# Nanobody design against immunity protein Imm1

The target is immunity protein Imm1 from Amycolatopsis.

Target sequence: MLNAELFIDAAHEHRLRLLAERVVEQLRVAGFAVPATATEAGGVEVEVKKMRYAPGVFLHWYVHPSWIRQVVGHTIAGESDHPDTLRFGAVEAAMEEALVKVVQALGFTAHHHEYPDWSGWEVRDPAEEQETP

Starting nanobody, numbered sequentially along the chain: QVQLQESGGGLVQAGGSLRLSCAASGNTFNIKVMGWYRQAPGKERELVAGITSQFKTRYADSVKGRFTISRDNAKNTVYLQMNSLKPEDTAVYYCAVSKGFGGPKYDENSYWGQGTQVTVSS

A model of the two together, with the target as the first chain:
């Protein structure tokens, strides 16, 4: 199989990037932080994935890295039930749920994907799913 | 542009333990997912364990309770502690990393090591 067959075509990728831009704009208006690098600043990442297997616009929410420093010692020690680790997980789950509800309220649809080594929320714009004859 | 160096493989008796290490070098900014995959002869490469930059872990069912993944973000290094090894754990173990969410197998910004042999004899 050729490498070109591993990715969606350029027109499809362009549509996804335009969708991602609209999602970012709407989330910022709704009050979410959408920084350039959410893994360093905390907040929302809107990621375009272009692999033909699982293309789309995906949402992720990241706690601020200062929280990671609070739990890293427990992770190394295998203490996943430590109160700080549980609190971090609970905040992360609550923020992800809120993010999904907000994008739905903004008029997008949200679709959960589950694979062996990852999971995530895809966002689609139902207005863009119309076909042109 | 990310280079991965695995170490710690080898031959071990059933019931024994090994610790695999993998150091990432080069352009290591924003490595989101690190993980271990394995491939036995004639089989497809399968996930063994993965860990995110926020220390969320995933394990294959066949290794849960026996293997522990960890990472050191300051050293860009991922580890796999393998306890209670069985002959069926015999495989080439590959380190992999991803700069995108979704893990190394499904992300276009992924990098793979050359693999290290683990052989578990009875």
């Amino acid at each position: 199989m050729l490498n070109a067959e591993l990715f969606i075509d350029a027109a499809h990728e362009h549509r996804l990037r335009l969708l991602a831009e609209r999602v970012v704009e709407q989330l910022r208006v709704a009050g979410f932080a959408v920084p350039a690098t959410a893994t360093e600043a905390g907040g929302v990442e809107v990621e375009v994935k272009k692999m033909r297997y699982a293309p789309g616009v995906f949402l992720h929410w990241y706690v601020h890295p200062s929280w990671i420093r609070q739990v890293v010692g427990h992770t190394i020690a295998g203490e996943s039930d430590h109160p700080d680790t549980l609190r971090f997980g609970a905040v992360e789950a609550a923020m992800e749920e809120a993010l999904v509800k907000v994008v739905q309220a903004l008029g997008f649809t949200a679709h959960h994907h589950e694979y062996p080594d990852w999971s995530g929320w895809e966002v689609r714009d139902p207005a863009e799913e119309q076909e042109t004859p | 542009q990310v280079q991965l160096q695995e170490s710690g493989g080898g031959l071990v008796q059933a019931g024994g333990s090994l610790r695999l290490s993998c150091a990432a070098s080069g352009n290591t900014f924003n490595i989101k997912v690190m993980g271990w995959y394995r491939q036995a002869p004639g089989k497809e490469r399968e996930l063994v364990a993965g860990i995110t930059s926020q220390f969320k872990t995933r394990y294959a069912d066949s290794v849960k309770g026996r293997f522990t993944i960890s990472r050191d973000n300051a050293k860009n290094t991922v580890y796999l502690q393998m306890n209670s090894l069985k002959p069926e754990d015999t495989a080439v173990y590959y380190c992999a990393v991803s700069k995108g969410f979704g893990g190394p197998k499904y992300d276009e910004n992924s990098y793979w090591g050359q693999g290290t042999q683990v052989t578990v004899s009875s």

Every structure and binding outcome here comes from prediction, and none from experiment.

## Trial 1: lysine 32 to arginine, phenylalanine 55 to leucine, arginine 58 to lysine

Together, these mutations are predicted to be helpful. In CDR1, Arg32 keeps the salt bridge to target Glu45 and trades packing on target Thr39 for a hydrogen bond to target Tyr62. In CDR2, the smaller Leu55 still reaches the target's Ile68 but no longer its Val72 or Thr75. Lys58 preserves the salt bridge to target Glu114 and still bonds to nearby backbone, though the hydrogen bond to target Ser119 goes.

The binder's framework residues Ser70 and Asp72 also settle against target Ile76. No single mutation can take the credit, and all three carry forward into the current lead.

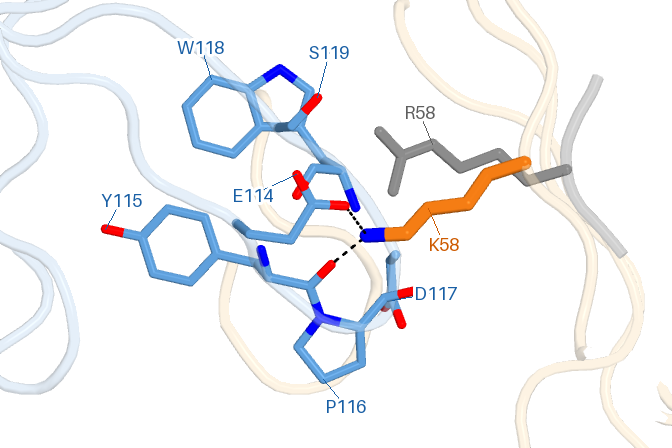
Arginine 58 (gray) to lysine (orange), with target residues Glu114 through Ser119 in blue. The close-ups each come from a single predicted structure, whose polar contacts are dashed; the text counts only contacts that most of the models share.

## Trial 2: phenylalanine 29 to aspartate, arginine 32 to lysine, leucine 55 to glycine

Computed binding drops sharply, and the variant is set aside. In the current lead, Phe29 rests on target Thr37 and Glu40, Arg32 engages target Glu45 and Tyr62, and Leu55 meets target Ile68. The variant cannot be placed reliably, so its contacts are unknown. Removing two hydrophobic side chains and putting an acid near target Glu40 are plausible causes.

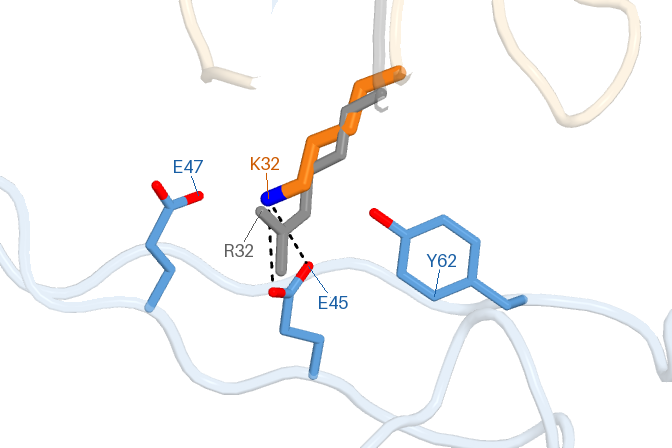
Arginine 32 to lysine, beside target Glu45, Glu47 and Tyr62.

## Trial 3: phenylalanine 101 to isoleucine, glycine 103 to proline, tyrosine 106 to leucine

This CDR3 variant ranks far below the current lead. Beforehand, Phe101 lies against target His60, Tyr62 and Trp118, Tyr106 lies against target Tyr53 and Pro116, and Gly103 only grazes target Asp117. No dependable complex emerges afterward. Proline may restrict the loop's shape, but its effect cannot be separated from the loss of two aromatic rings.

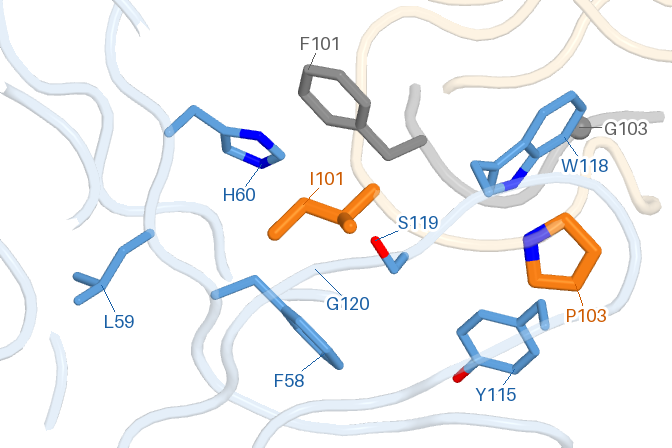
Phenylalanine 101 to isoleucine and glycine 103 to proline, with target residues including Phe58, His60 and Trp118.

## Trial 4: phenylalanine 101 to glycine

The mutation is predicted to be harmless, but brings no gain and is not kept. The ring's packing on target His60, Tyr62 and Trp118 gives way to a hydrogen bond from the backbone of Gly101 to target Glu47. Even a well-packed side chain can be dispensable, perhaps because a backbone interaction compensates.

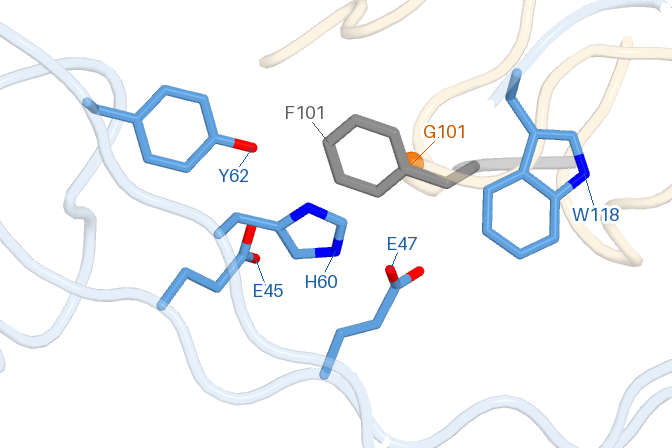
Phenylalanine 101 to glycine, near target Glu47, His60, Tyr62 and Trp118.

## Trial 5: glycine 102 to arginine, tyrosine 106 to phenylalanine

This pair is expected to reduce affinity greatly, so the current lead stands. There, Gly102 brushes target Lys49, Asp117 and Trp118, while Tyr106 sits on target Tyr53 and Pro116. The variant has no trustworthy binding geometry. Phenylalanine removes only a hydroxyl group, so a bulky cation near target Lys49 is the likelier problem, though this remains an inference.

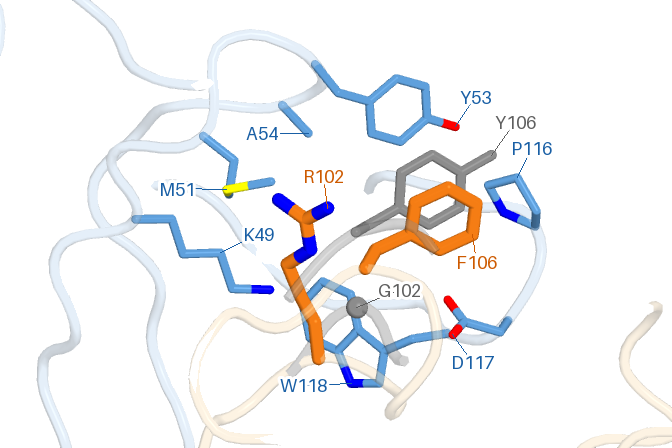
Glycine 102 to arginine and tyrosine 106 to phenylalanine, near target Lys49, Tyr53, Asp117 and Trp118.

## Trial 6: glycine 102 to proline, proline 104 to alanine

Computed binding holds about level, and neither mutation is adopted. Where glycine made only glancing contact, Pro102 packs against target Tyr115. Binder position 104, previously without a steady partner, gains a backbone hydrogen bond to target Asp117. Further packing appears around target Pro116 to Trp118, but the binder's Phe29 loses its packing and Arg32 its hydrogen bond. The gains and losses may cancel.

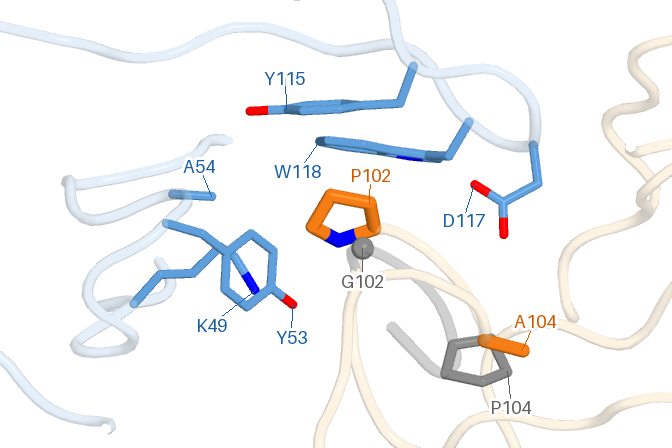
Glycine 102 to proline and proline 104 to alanine, near target Tyr115, Asp117 and Trp118.

## Trial 7: phenylalanine 101 to valine, tyrosine 106 to arginine

The variant ranks alongside the current lead, which stays in place. Val101 keeps contact with the target's Trp118 and exchanges its His60 and Tyr62 for Lys49 and Phe58. Arg106 still lies on target Tyr53 and adds a salt bridge to target Asp117, while Arg32 gains one to target Glu47. Extra ion pairs need not help, possibly because charged groups must shed water to form them.

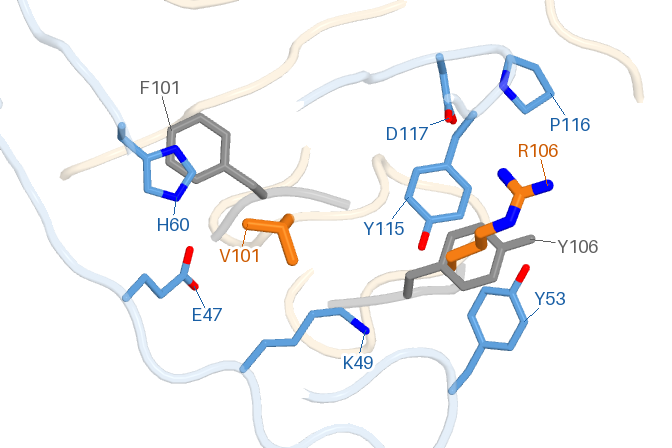
Phenylalanine 101 to valine and tyrosine 106 to arginine, near target Lys49, Tyr53, His60 and Asp117.

## Trial 8: serine 53 to tryptophan

This mutation is expected to enhance affinity and joins the current lead. The small CDR2 serine hardly reaches target Tyr62 and Ile68, whereas tryptophan packs against both and against target Thr39. Next door, binder Gln54 gains a hydrogen bond to the backbone of target Trp61, although Leu55 loosens from target Ile68.

Because the mutation comes alone, the gain belongs to it. The broad indole ring probably covers a partly hydrophobic surface that serine leaves open.

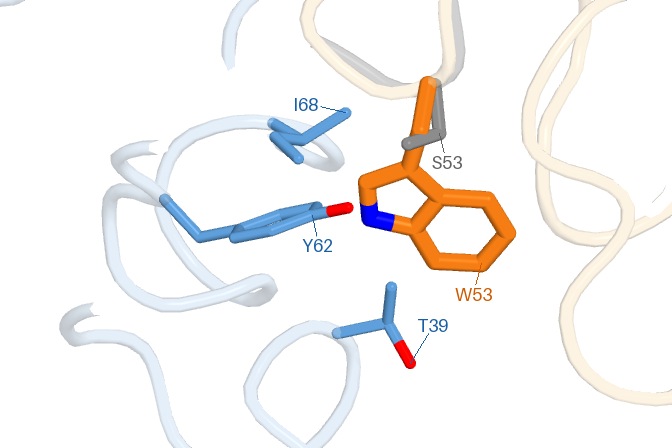
Serine 53 to tryptophan, with target Thr39, Tyr62 and Ile68.

## Trial 9: phenylalanine 29 to histidine, tryptophan 53 to serine, leucine 55 to lysine

The combination is predicted to be very harmful and is discarded. It removes the new tryptophan, alters the ring on target Thr37 and Glu40, and places a charge where Leu55 skims target Ile68, Val71 and Thr75. The resulting complex is too uncertain to read. Earlier designs dock with Ser53, so the other mutations probably contribute.

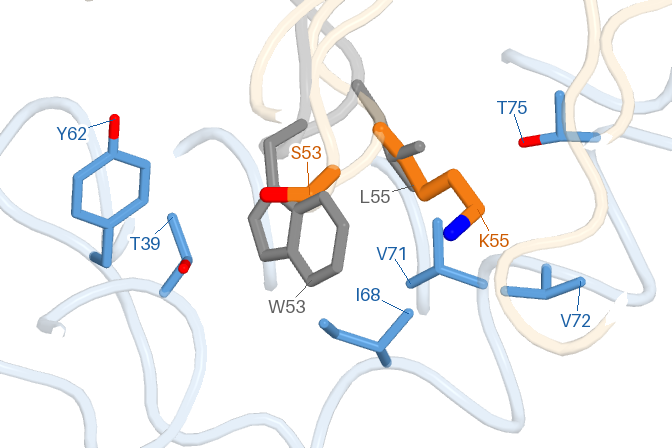
Tryptophan 53 to serine and leucine 55 to lysine, near target Tyr62, Ile68, Val71 and Thr75.

## Trial 10: tyrosine 106 to glycine

Predicted affinity is essentially unchanged, and tyrosine stays. Its ring packs against target Tyr53 and Asp117, while glycine makes only faint contact with target Lys49 and Tyr53. The lost packing carries no clear cost, which hints that the other mutations in trials 3 and 5 matter more than those at binder position 106.

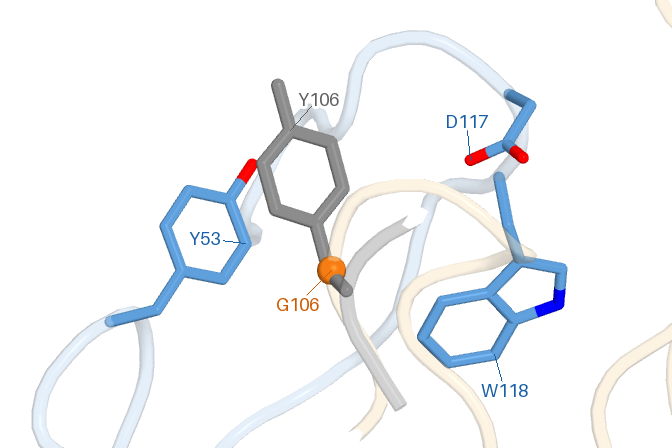
Tyrosine 106 to glycine, beside target Tyr53, Asp117 and Trp118.

## Trial 11: tryptophan 53 to serine, lysine 58 to arginine, tyrosine 106 to glycine

Computed binding goes down, leaving the current lead intact. Ser53 gives up the packing on target Thr39, Tyr62 and Ile68, and Gln54 loses its bond to target Trp61. Arg58, like lysine, pairs with target Glu114, and Gly106 replaces ring packing with a backbone hydrogen bond to target Lys49. Trials 8 and 10 point to the missing tryptophan as the likely cause, although arginine may contribute.

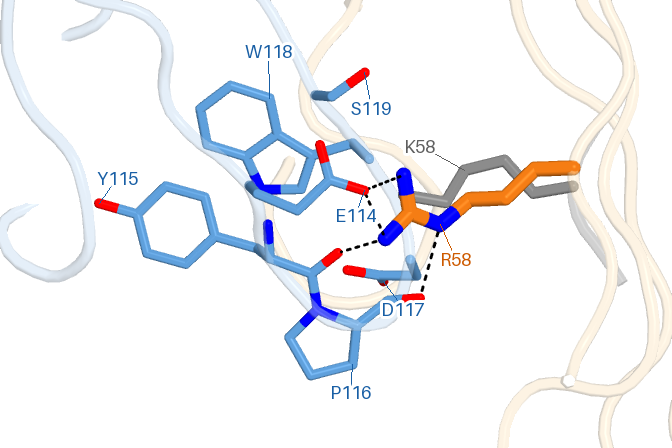
Lysine 58 to arginine, with target Glu114 through Ser119.

## Trial 12: glutamine 54 to asparagine, phenylalanine 101 to glycine

This pair ranks higher, and both mutations enter the current lead. Gln54 bonds to the backbone of target Trp61 and leans on target Tyr62. The shorter Asn54 keeps that bond and adds hydrogen bonds to the target's Val63 backbone and Glu92, packing against both. Gly101 loses the ring contacts, but its backbone now bonds to target Trp118 as well as Glu47.

Glycine alone is neutral in trial 4, which suggests that the better-placed amide drives the gain. That comparison predates Trp53, however, and asparagine is not tested alone.

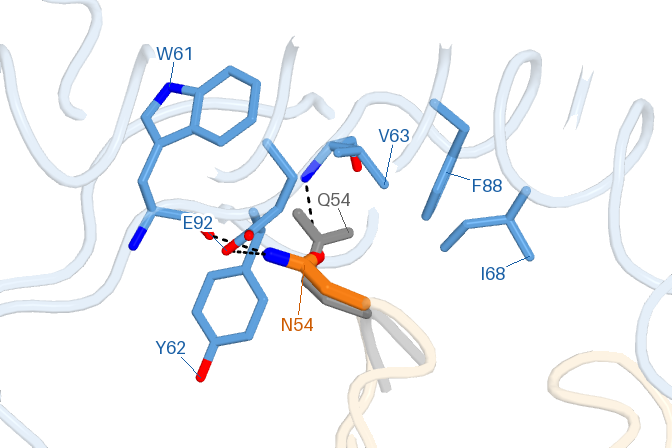
Glutamine 54 to asparagine, near target Trp61, Tyr62, Val63 and Glu92.

## Trial 13: phenylalanine 29 to aspartate, lysine 58 to arginine, glycine 101 to phenylalanine

These mutations are expected to reduce affinity and are not retained. Asp29 finds no stable partner where phenylalanine covered target Thr37 and Glu40, and binder Asn30 stops packing on target Thr39. Arg58 adds hydrogen bonds, including one to target Ser119, while Phe101 regains target His60 but loses the backbone bond to target Trp118. The losses in CDR1 may outweigh the added contacts, though no cause is isolated.

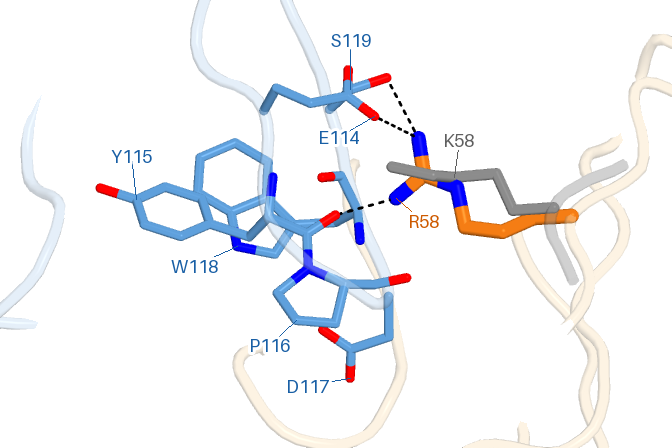
Lysine 58 to arginine, alongside the target segment from Glu114 to Ser119.

## Trial 14: glycine 101 to isoleucine, glycine 102 to alanine

The variant ranks lower, so both glycines remain. Ile101 packs against target Phe58 and His60 but lacks the backbone bonds to target Glu47 and Trp118. Ala102, like glycine, scarcely meets the target, and the binder's Asn30 and Arg32 lose some packing. The added side chains may together shift the loop into a less favorable position.

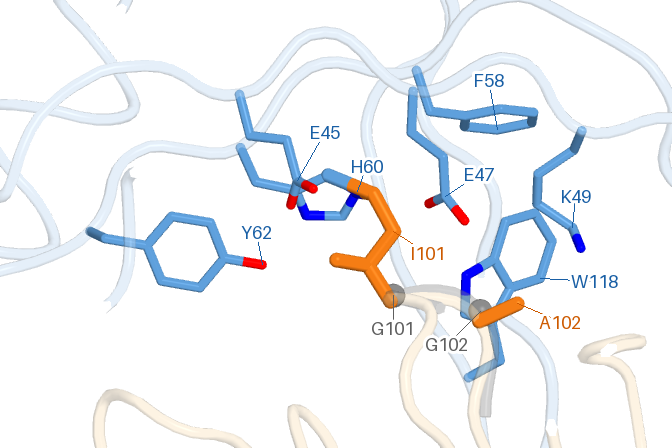
Glycine 101 to isoleucine and glycine 102 to alanine, near target Glu47, Phe58, His60 and Trp118.

## Trial 15: glycine 102 to leucine, glutamate 108 to phenylalanine

Computed binding falls steeply, and the pair is dropped. In the current lead's CDR3, Gly102 lightly touches target Glu47, Lys49 and Trp118, and Glu108 rests on target Phe7 and Met51. Phenylalanine might seem suited to those two hydrophobic partners, yet no convincing bound arrangement results. Either larger side chain could be responsible.

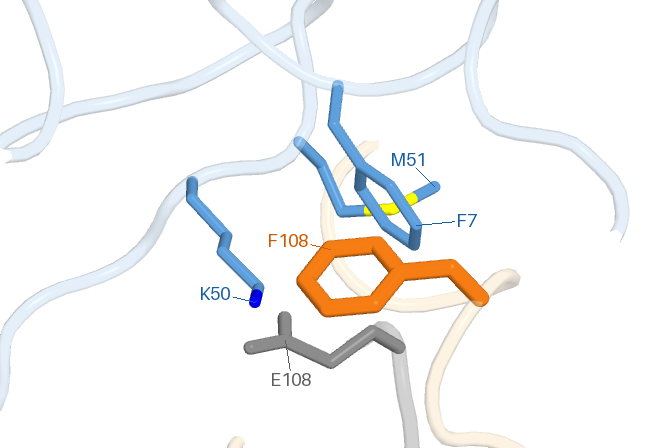
Glutamate 108 to phenylalanine near target Phe7, Lys50 and Met51, with the variant laid onto the earlier design's pose.

## Trial 16: glycine 100 to histidine, glycine 102 to aspartate, glutamate 108 to methionine

This set is predicted to be harmful, and the current lead is unchanged. His100, like glycine, makes only marginal contact. Asp102 packs against target Trp118, but Met108 loses hold of target Phe7 and Met51. The unmutated Gly101 also loses its backbone bonds to target Glu47 and Trp118, suggesting that changes on either side displace it.

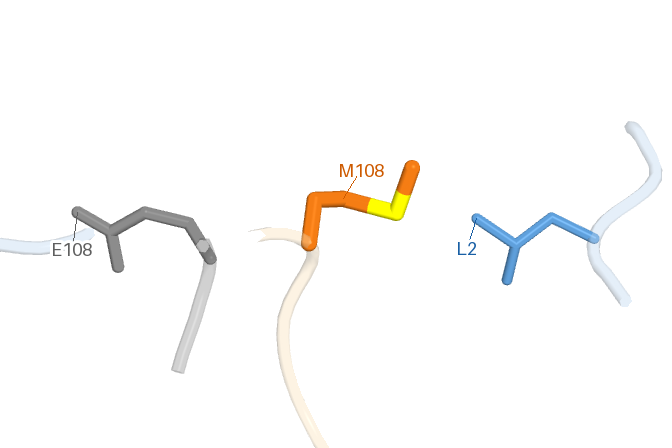
Glutamate 108 to methionine with target Leu2, the old binder being laid onto the new pose.

## Trial 17: glutamate 108 to aspartate

The shorter acid is predicted to be harmless, but offers no advantage and is not carried forward. Asp108 lies against target Phe7 and Met51 just as glutamate does, and Lys58 gains a hydrogen bond to the backbone of target Pro116. With charge and packing preserved, the difference in length seems unimportant.

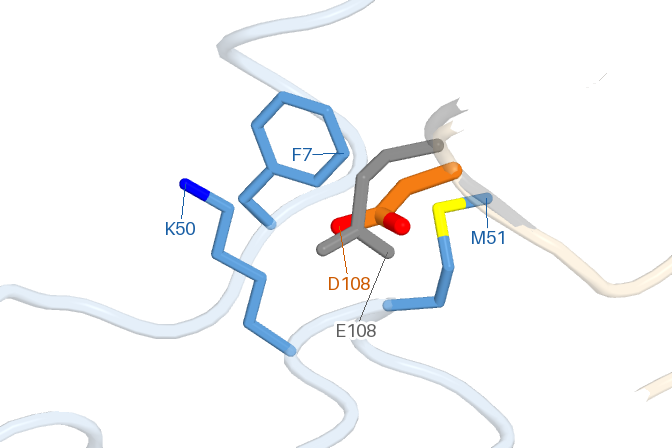
Glutamate 108 to aspartate, beside target Phe7, Lys50 and Met51.

## The resulting design and what the predictions favor

The best design comes from trial 12 and ranks far above the start, with moderate confidence in its predicted interface. It carries Arg32, Trp53, Asn54, Leu55, Lys58 and Gly101.

Final sequence: QVQLQESGGGLVQAGGSLRLSCAASGNTFNIRVMGWYRQAPGKERELVAGITWNLKTKYADSVKGRFTISRDNAKNTVYLQMNSLKPEDTAVYYCAVSKGGGGPKYDENSYWGQGTQVTVSS

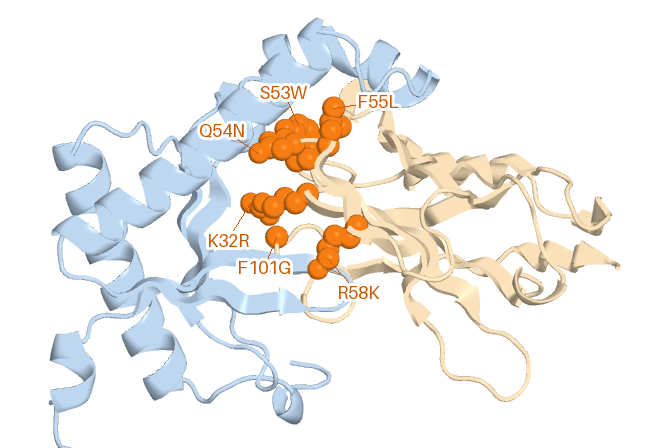
The whole final complex, with the target pale blue, the binder pale orange and side chains that differ from the start as orange spheres.

The predictions favor an interface built around CDR2. The clearest evidence supports a large aromatic residue at binder position 53, against target Thr39, Tyr62 and Ile68. Combined mutations support a short amide at binder position 54, bonding to target backbone and Glu92. Positive side chains meet the target's acids: Arg32 pairs with target Glu45, Lys56 with target Glu92 and Glu96, and Lys58 with target Glu114.

In CDR3, the modelled interface relies on backbone hydrogen bonds and can spare the ring at either 101 or 106, while either acid serves at 108. Glycine is the safest choice at binder position 102, where proline is the only replacement found in a tolerated variant.

The predictions argue against shrinking Trp53 to serine. More tentatively, since these mutations come only in groups, they disfavor polar replacements for the binder's Phe29, glycine or lysine at 55, proline at 103 and hydrophobic residues at 108.